Researcher: How does an antibody fit a surface that mixes positive and negative charges with nonpolar side chains? Our target is a response regulator receiver protein from Sphaerobacter.

Target sequence: MAGTRILVIDDDRSFIHHMQTALRGLGEVRVTTCGVDGLRTVEHWEPDVVMLDLLLHDVDGFTLLERLTGPDCRHRPAVLCLTDGLGAGMRHIRGTYWPVGTVVRTAPAHQLRRAVLHAASTRHRHLAAATA

Starting antibody Fv: VH: EVKLHQSGAELVNPGASVKISCKAPGYTYTLAGIEWVKQRPGHGLEWIGEIDAQLKVINYNEKFKDKATFTADTSSNTAYMQLSSLTSDDSAVYYCAKRPKFYWGQGTTVTVSS VL: DIELTQSPSSMYASLGERVTITCKASQDIDNVLNWFQQKPGKSPKTLIYHASKLADGVPSRFSGSGSGQDYSLIISSLEFEDMGIYYCLQGKKLPLTFGGGTKLELK

The two are predicted to dock like this:
Amino acid sequence: MAGTRILVIDDDRSFIHHMQTALRGLGEVRVTTCGVDGLRTVEHWEPDVVMLDLLLHDVDGFTLLERLTGPDCRHRPAVLCLTDGLGAGMRHIRGTYWPVGTVVRTAPAHQLRRAVLHAASTRHRHLAAATA
Amino acid sequence: EVKLHQSGAELVNPGASVKISCKAPGYTYTLAGIEWVKQRPGHGLEWIGEIDAQLKVINYNEKFKDKATFTADTSSNTAYMQLSSLTSDDSAVYYCAKRPKFYWGQGTTVTVSS
Amino acid sequence: DIELTQSPSSMYASLGERVTITCKASQDIDNVLNWFQQKPGKSPKTLIYHASKLADGVPSRFSGSGSGQDYSLIISSLEFEDMGIYYCLQGKKLPLTFGGGTKLELK
Repeated sequence: MAGTRILVIDDDRSFIHHMQTALRGLGEVRVTTCGVDGLRTVEHWEPDVVMLDLLLHDVDGFTLLERLTGPDCRHRPAVLCLTDGLGAGMRHIRGTYWPVGTVVRTAPAHQLRRAVLHAASTRHRHLAAATA
Repeated sequence: EVKLHQSGAELVNPGASVKISCKAPGYTYTLAGIEWVKQRPGHGLEWIGEIDAQLKVINYNEKFKDKATFTADTSSNTAYMQLSSLTSDDSAVYYCAKRPKFYWGQGTTVTVSS
Repeated sequence: DIELTQSPSSMYASLGERVTITCKASQDIDNVLNWFQQKPGKSPKTLIYHASKLADGVPSRFSGSGSGQDYSLIISSLEFEDMGIYYCLQGKKLPLTFGGGTKLELK
């Protein structure tokens, strides 16, 4: 997993710091604080995993999720939606968008790291299956 | 591959407006990430701005914010650029291109008569 | 605005020759750089995106390299069809900006 590219799209500075600390050593971590900058980073940097706050100030987070998981994003990163807890809307997201998961924002570092590694691994399996 | 089709050449009077269209025929996603570019002889390429109709994002180059207006019609999968208050400096070839790899339209020549 | 300086502004080269065109950015653009080819009367055609990735349908004699502020387009063995003008574009920071172009002519 050396060289895993992880993008965090979130404008909460304390959470961003927590994420950067928790993910240290997993690979390269980049942060953007708005959806437009996040999308541009996906387009030119091509991260393996995107950690996405759906409550963005500049664009609709669900529309951005649809963009990242749809045909316009040929790189197709795995997306982890950041949540305060599991809800019915979050369950729908998991079942609708490929490959999407959720992770609780307050989870301890080892759980955040495991979620990222699992998302990256799931993405690799799905990309291999799609080309077979 | 994406193939963008632009509207035809325009010959217009000074002070008028023109509306250039850009369509992605046969493609299922809509007007996500359309860039507009100006090319005058001897002046290379200039970025006018961009529109993302899906995300409802429009960015103008400050140089063109009072010259160009971007719109989109999602039902026809067509982006538009309107150029207003035309002068001879606006005579150019105008391109649309699809981000991020920049699939280019064929260009639309606008000639402002003197 | 980020300025892109292309070198040379024009050049002559022979068939089969290795050609290198450079693009220098006024600040770090983190590989967010495209290369385009434009032939007379035609729209630009994308050759390279993200500094080094070959666009679909582009011959493998084209390659891109560089990082930070310094980037190059390389044609390993020049073909007659490669004549035209080459442009770089940075997409790191708005406004997007193009290099001044490099005109490539047959010697």

Modeller: Structures and binding outcomes here are computed, so experiments might disagree. Numbering runs sequentially along each chain, and each swap is made on the best design so far, the parent sequence.

Researcher: Is heavy Leu55Gly predicted to enhance affinity?

Modeller: No, predicted affinity falls sharply. Leu55, in CDR-H2, rests against the target's Val59, Thr63 and Leu64. Glycine has no side chain to cover that largely nonpolar patch, which probably explains why no reliable pose emerges.

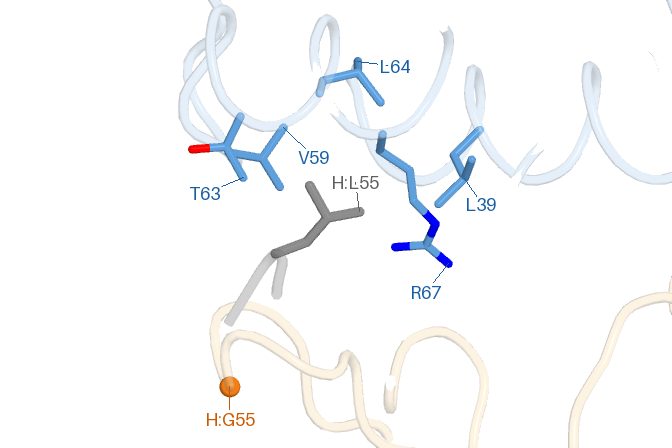
Heavy Leu55Gly overlaid on the parent's pose near target Val59, Thr63 and Leu64, with the old side chain gray, the new residue orange and target residues blue. The close-ups each come from a single predicted structure, whose polar contacts are dashed; the text counts only contacts that most of the models share.

Researcher: Would heavy Pro100Asp bind less well than the parent sequence?

Modeller: No, it is predicted to bind better. Pro100, in CDR-H3, lies against target Glu43. Aspartate keeps that contact and adds a salt bridge to target Arg74, which heavy Lys101 now also touches. Those gains seem to outweigh placing an acid beside Glu43. The swap is carried forward.

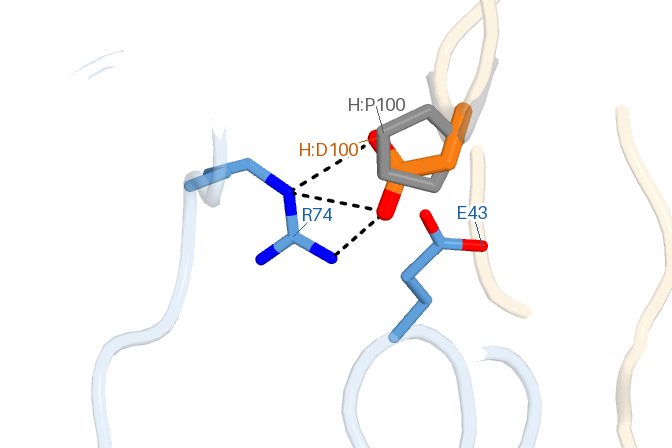
Heavy Pro100Asp with target Glu43 and Arg74.

Researcher: Is heavy Leu55Pro tolerated without loss of affinity?

Modeller: No, the predicted loss is large, and the antibody has no dependable pose. Proline is nonpolar, but its ring probably cannot reach across the patch that leucine covers, and it may distort the loop.

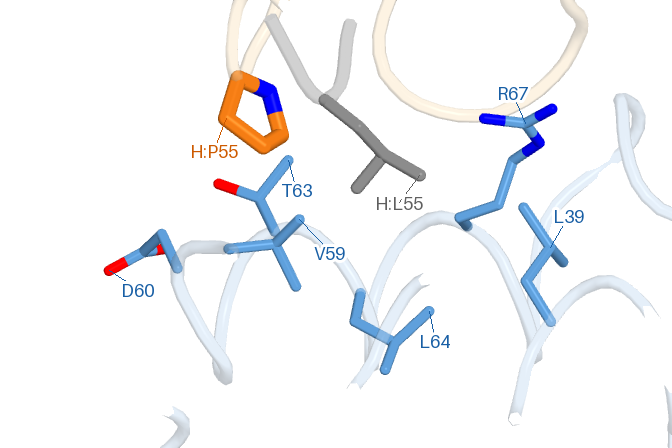
Heavy Leu55Pro overlaid on the parent's pose near target Val59, Thr63 and Leu64.

Researcher: Does light Ala55Glu show enhanced affinity?

Modeller: Yes, in the prediction. This CDR-L2 alanine has no stable contact, whereas glutamate is long enough to form a salt bridge with target Arg74. Heavy Asp100 also gains a hydrogen bond to the Arg74 backbone, so both chains now hold that residue. Glu55 joins the parent sequence.

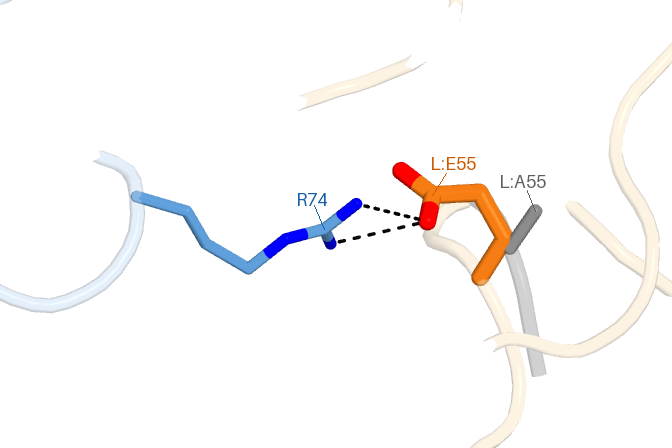
Light Ala55Glu with target Arg74.

Researcher: Would heavy Lys101Phe weaken binding?

Modeller: Yes, modelled binding is weaker. Lys101, in CDR-H3, lies against target Arg74 despite their shared charge. Phenylalanine makes no lasting contact. Heavy Phe102 meets Arg74 instead, while heavy Asp100 loses its salt bridge and hydrogen bond there, along with its packing against Glu43. The swap appears to unsettle the loop.

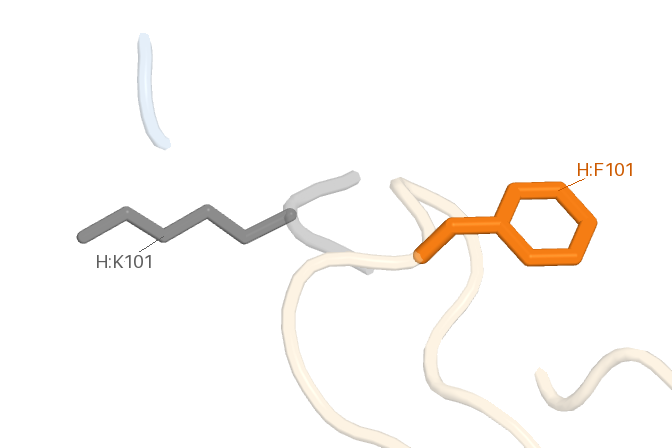
Heavy Lys101Phe, with the old binder overlaid on the new pose and no target residue near enough to draw.

Researcher: Can the design take heavy Val57Arg and keep its affinity?

Modeller: No, predicted affinity drops steeply. Val57, in CDR-H2, makes a hydrophobic contact with target Val36. With arginine there is no trustworthy pose, plausibly because a long, charged side chain suits that small nonpolar contact poorly.

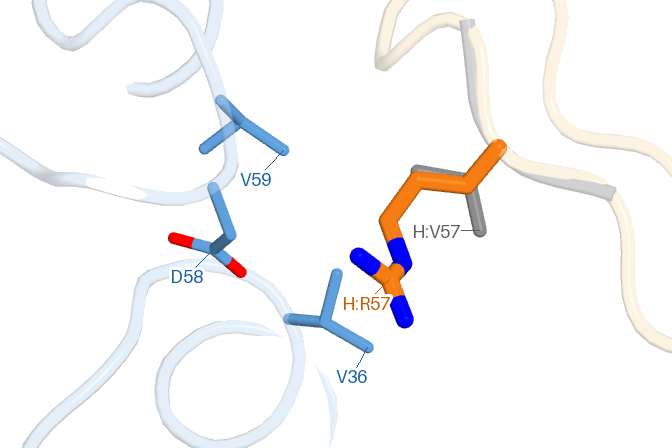
Heavy Val57Arg overlaid on the parent's pose near target Val36, Asp58 and Val59.

Researcher: Does light Leu94Pro raise affinity over the parent sequence?

Modeller: No, computed affinity is comparable. Leu94, in CDR-L3, leans on target Arg40, and proline gives up that contact at no evident cost. It looks peripheral. The parent sequence keeps leucine.

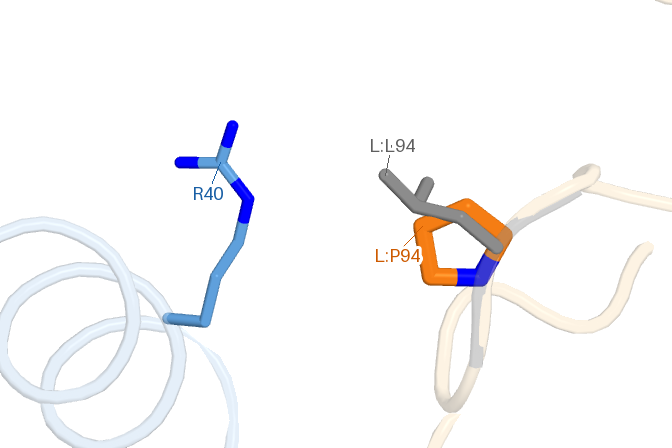
Light Leu94Pro with target Arg40.

Researcher: Would the heavy Thr30His design bind less well?

Modeller: No, it is expected to bind about as well. Thr30, in CDR-H1, hydrogen-bonds to target Asp72 through both side chain and backbone, while histidine makes no consistent contact. Those bonds may add little over the ones both partners can make with water. Threonine stays.

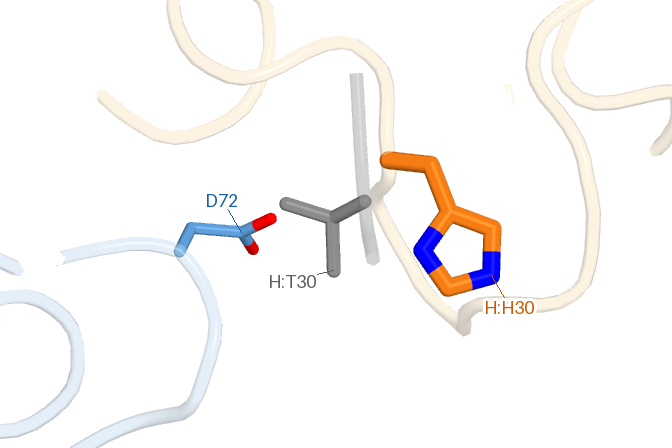
Heavy Thr30His with target Asp72.

Researcher: Is heavy Asp100Tyr tolerated?

Modeller: No, much of the predicted affinity is lost. Tyrosine lies against target Glu43 and His44 but gives up aspartate's salt bridge and backbone hydrogen bond with Arg74. Light Tyr49 also leaves Arg74, and light His50 shifts its backbone bond from Glu43 to His44 and loses touch with Glu46. A new hydrogen bond from heavy Tyr103 to Arg74 does not compensate. A small acid seems to fit here much better than a bulky ring.

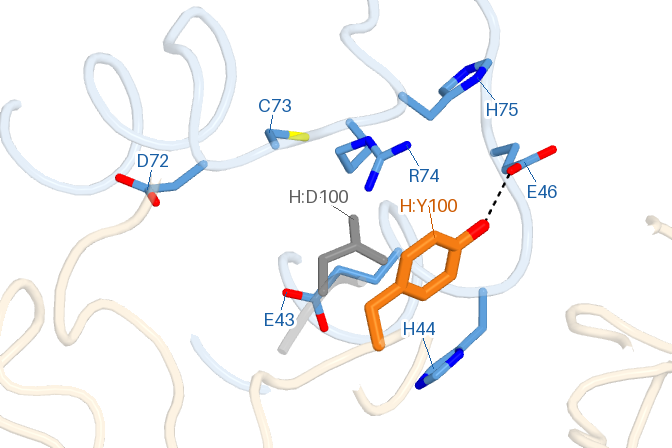
Heavy Asp100Tyr with target Glu43, His44, Glu46 and Arg74.

Researcher: Does heavy Leu55Asp enhance affinity?

Modeller: No, predicted affinity is greatly diminished, and no convincing pose is found. Aspartate branches like leucine but would put a charge against the target's Val59 and Leu64. Together with glycine and proline, it suggests this position needs both reach and hydrophobicity.

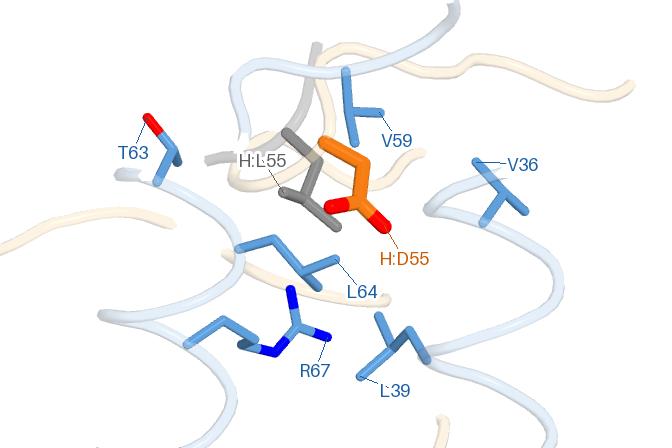
Heavy Leu55Asp overlaid on the parent's pose near target Val59, Thr63, Leu64 and Arg67.

Researcher: Would heavy Tyr29Lys make a weaker binder?

Modeller: No, modelled binding is about the same. The CDR-H1 tyrosine sits against target Pro71 and Asp72. Lysine finds no steady partner, even with that acid on the target loop, and heavy Thr30 loses its backbone bond to Asp72. This edge of the interface seems forgiving. Tyrosine is retained.

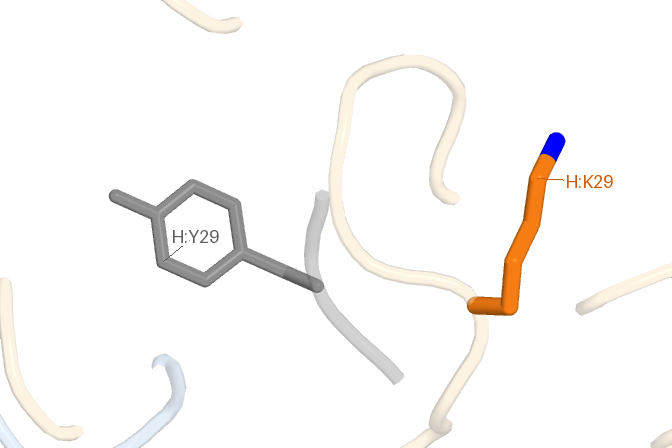
Heavy Tyr29Lys, with the old binder overlaid on the new pose and no target residue near enough to draw.

Researcher: Is light Tyr49Phe tolerated without a cost in affinity?

Modeller: Yes, with predicted affinity essentially unchanged. Either ring at this framework position lies against target Arg74, so the hydroxyl looks dispensable. Heavy Asp100 loses its hydrogen bond to the Arg74 backbone without an apparent penalty. The parent sequence is unaltered.

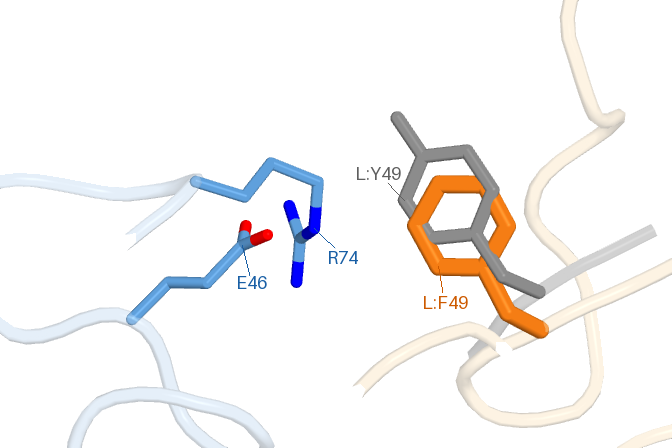
Light Tyr49Phe with target Glu46 and Arg74.

Researcher: Does the heavy Gly33Thr design show enhanced affinity?

Modeller: Yes, computed affinity is enhanced, though the contacts do not clearly say why. Both residues at this CDR-H1 position only graze target Arg67. Heavy Ala32 and Gln54 stop packing against Arg67, and heavy Arg99 no longer sits close to it. Relief of that repulsion, or a stiffer loop, might help. Thr33 is carried forward.

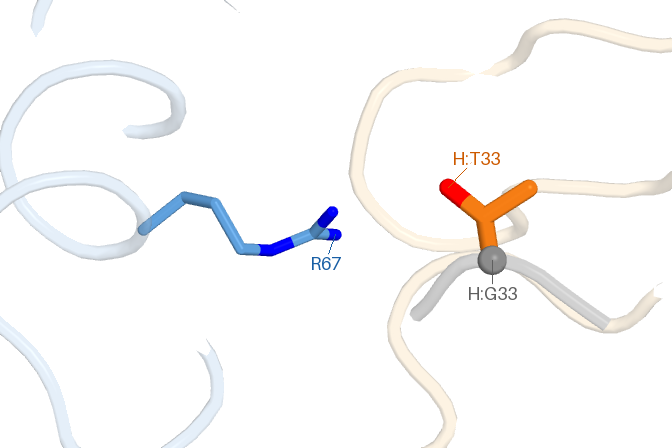
Heavy Gly33Thr with target Arg67.

Researcher: Would heavy Lys101Ser bind less well than the parent sequence?

Modeller: Yes, it is predicted to bind less well. Serine merely brushes target Arg74, where lysine lies against it. Serine and phenylalanine both remove the like charge and both fare worse, so lysine's packing or its support of the loop may matter more than the repulsion.

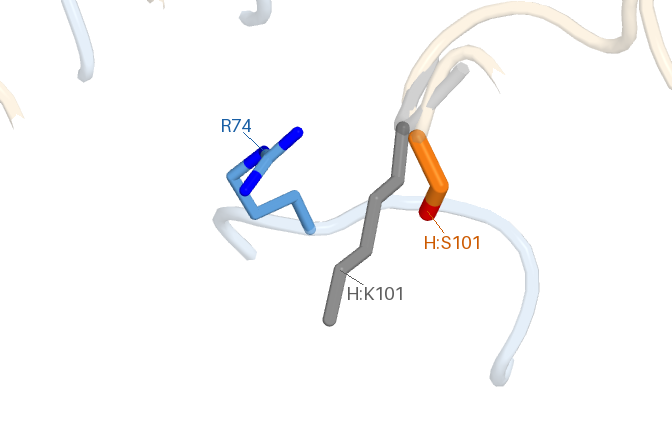
Heavy Lys101Ser with target Arg74.

Researcher: Is affinity preserved with heavy Ala32Leu?

Modeller: No, predicted affinity declines. Ala32, in CDR-H1, touches target Asp72, whereas leucine meets Arg67. Heavy Tyr29 loses Pro71 and Asp72, and heavy Thr30 loses its backbone bond to Asp72. Heavy Gln54 gains contact with Thr63 and heavy Asp100 a salt bridge to Arg74, but these do not offset the change. Since the Tyr29 and Thr30 contacts look expendable, leucine's bulk may itself be the problem.

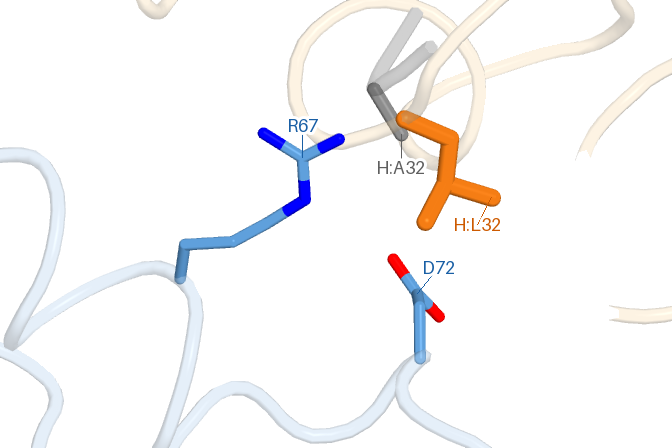
Heavy Ala32Leu with target Arg67 and Asp72.

Researcher: Which design is best overall?

Modeller: The one combining heavy Pro100Asp, light Ala55Glu and heavy Gly33Thr. It has a confidently modelled interface and is predicted to bind far better than the starting antibody.

Final sequence: VH: EVKLHQSGAELVNPGASVKISCKAPGYTYTLATIEWVKQRPGHGLEWIGEIDAQLKVINYNEKFKDKATFTADTSSNTAYMQLSSLTSDDSAVYYCAKRDKFYWGQGTTVTVSS VL: DIELTQSPSSMYASLGERVTITCKASQDIDNVLNWFQQKPGKSPKTLIYHASKLEDGVPSRFSGSGSGQDYSLIISSLEFEDMGIYYCLQGKKLPLTFGGGTKLELK

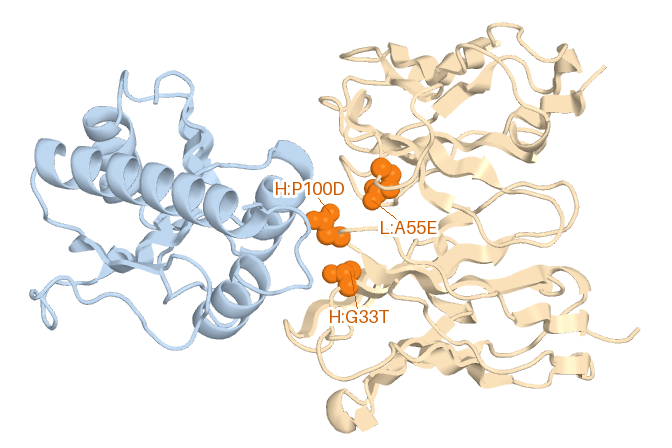
The final complex, with the target pale blue, the binder pale orange and side chains that differ from the start as orange spheres.

Researcher: What does this target want from a binder?

Modeller: The predictions favor hydrophobic side chains at heavy Leu55, against the target's Val59, Thr63 and Leu64, and at heavy Val57, against Val36. They also favor acids around target Arg74. In the final model, light Glu55 supplies the salt bridge and heavy Asp100 bonds to the backbone, while heavy Lys101 and the ring at light 49 pack alongside. In CDR-H1, they prefer a small residue at heavy 32 and threonine over glycine at 33.

Other salt bridges pair heavy Glu50, Asp52, Lys98 and Arg99 with target Arg40, Arg67, Asp72 and Glu43 respectively, and light Asp30 and Lys53 with Arg30 and Glu46, though no swap tests them. Heavy 29 and 30 and light 94 look more permissive. The predictions argue against shortening heavy Leu55, putting charge at heavy 55 or 57, adding bulk at heavy 32 or 100, and replacing heavy Lys101 simply because it faces a like charge.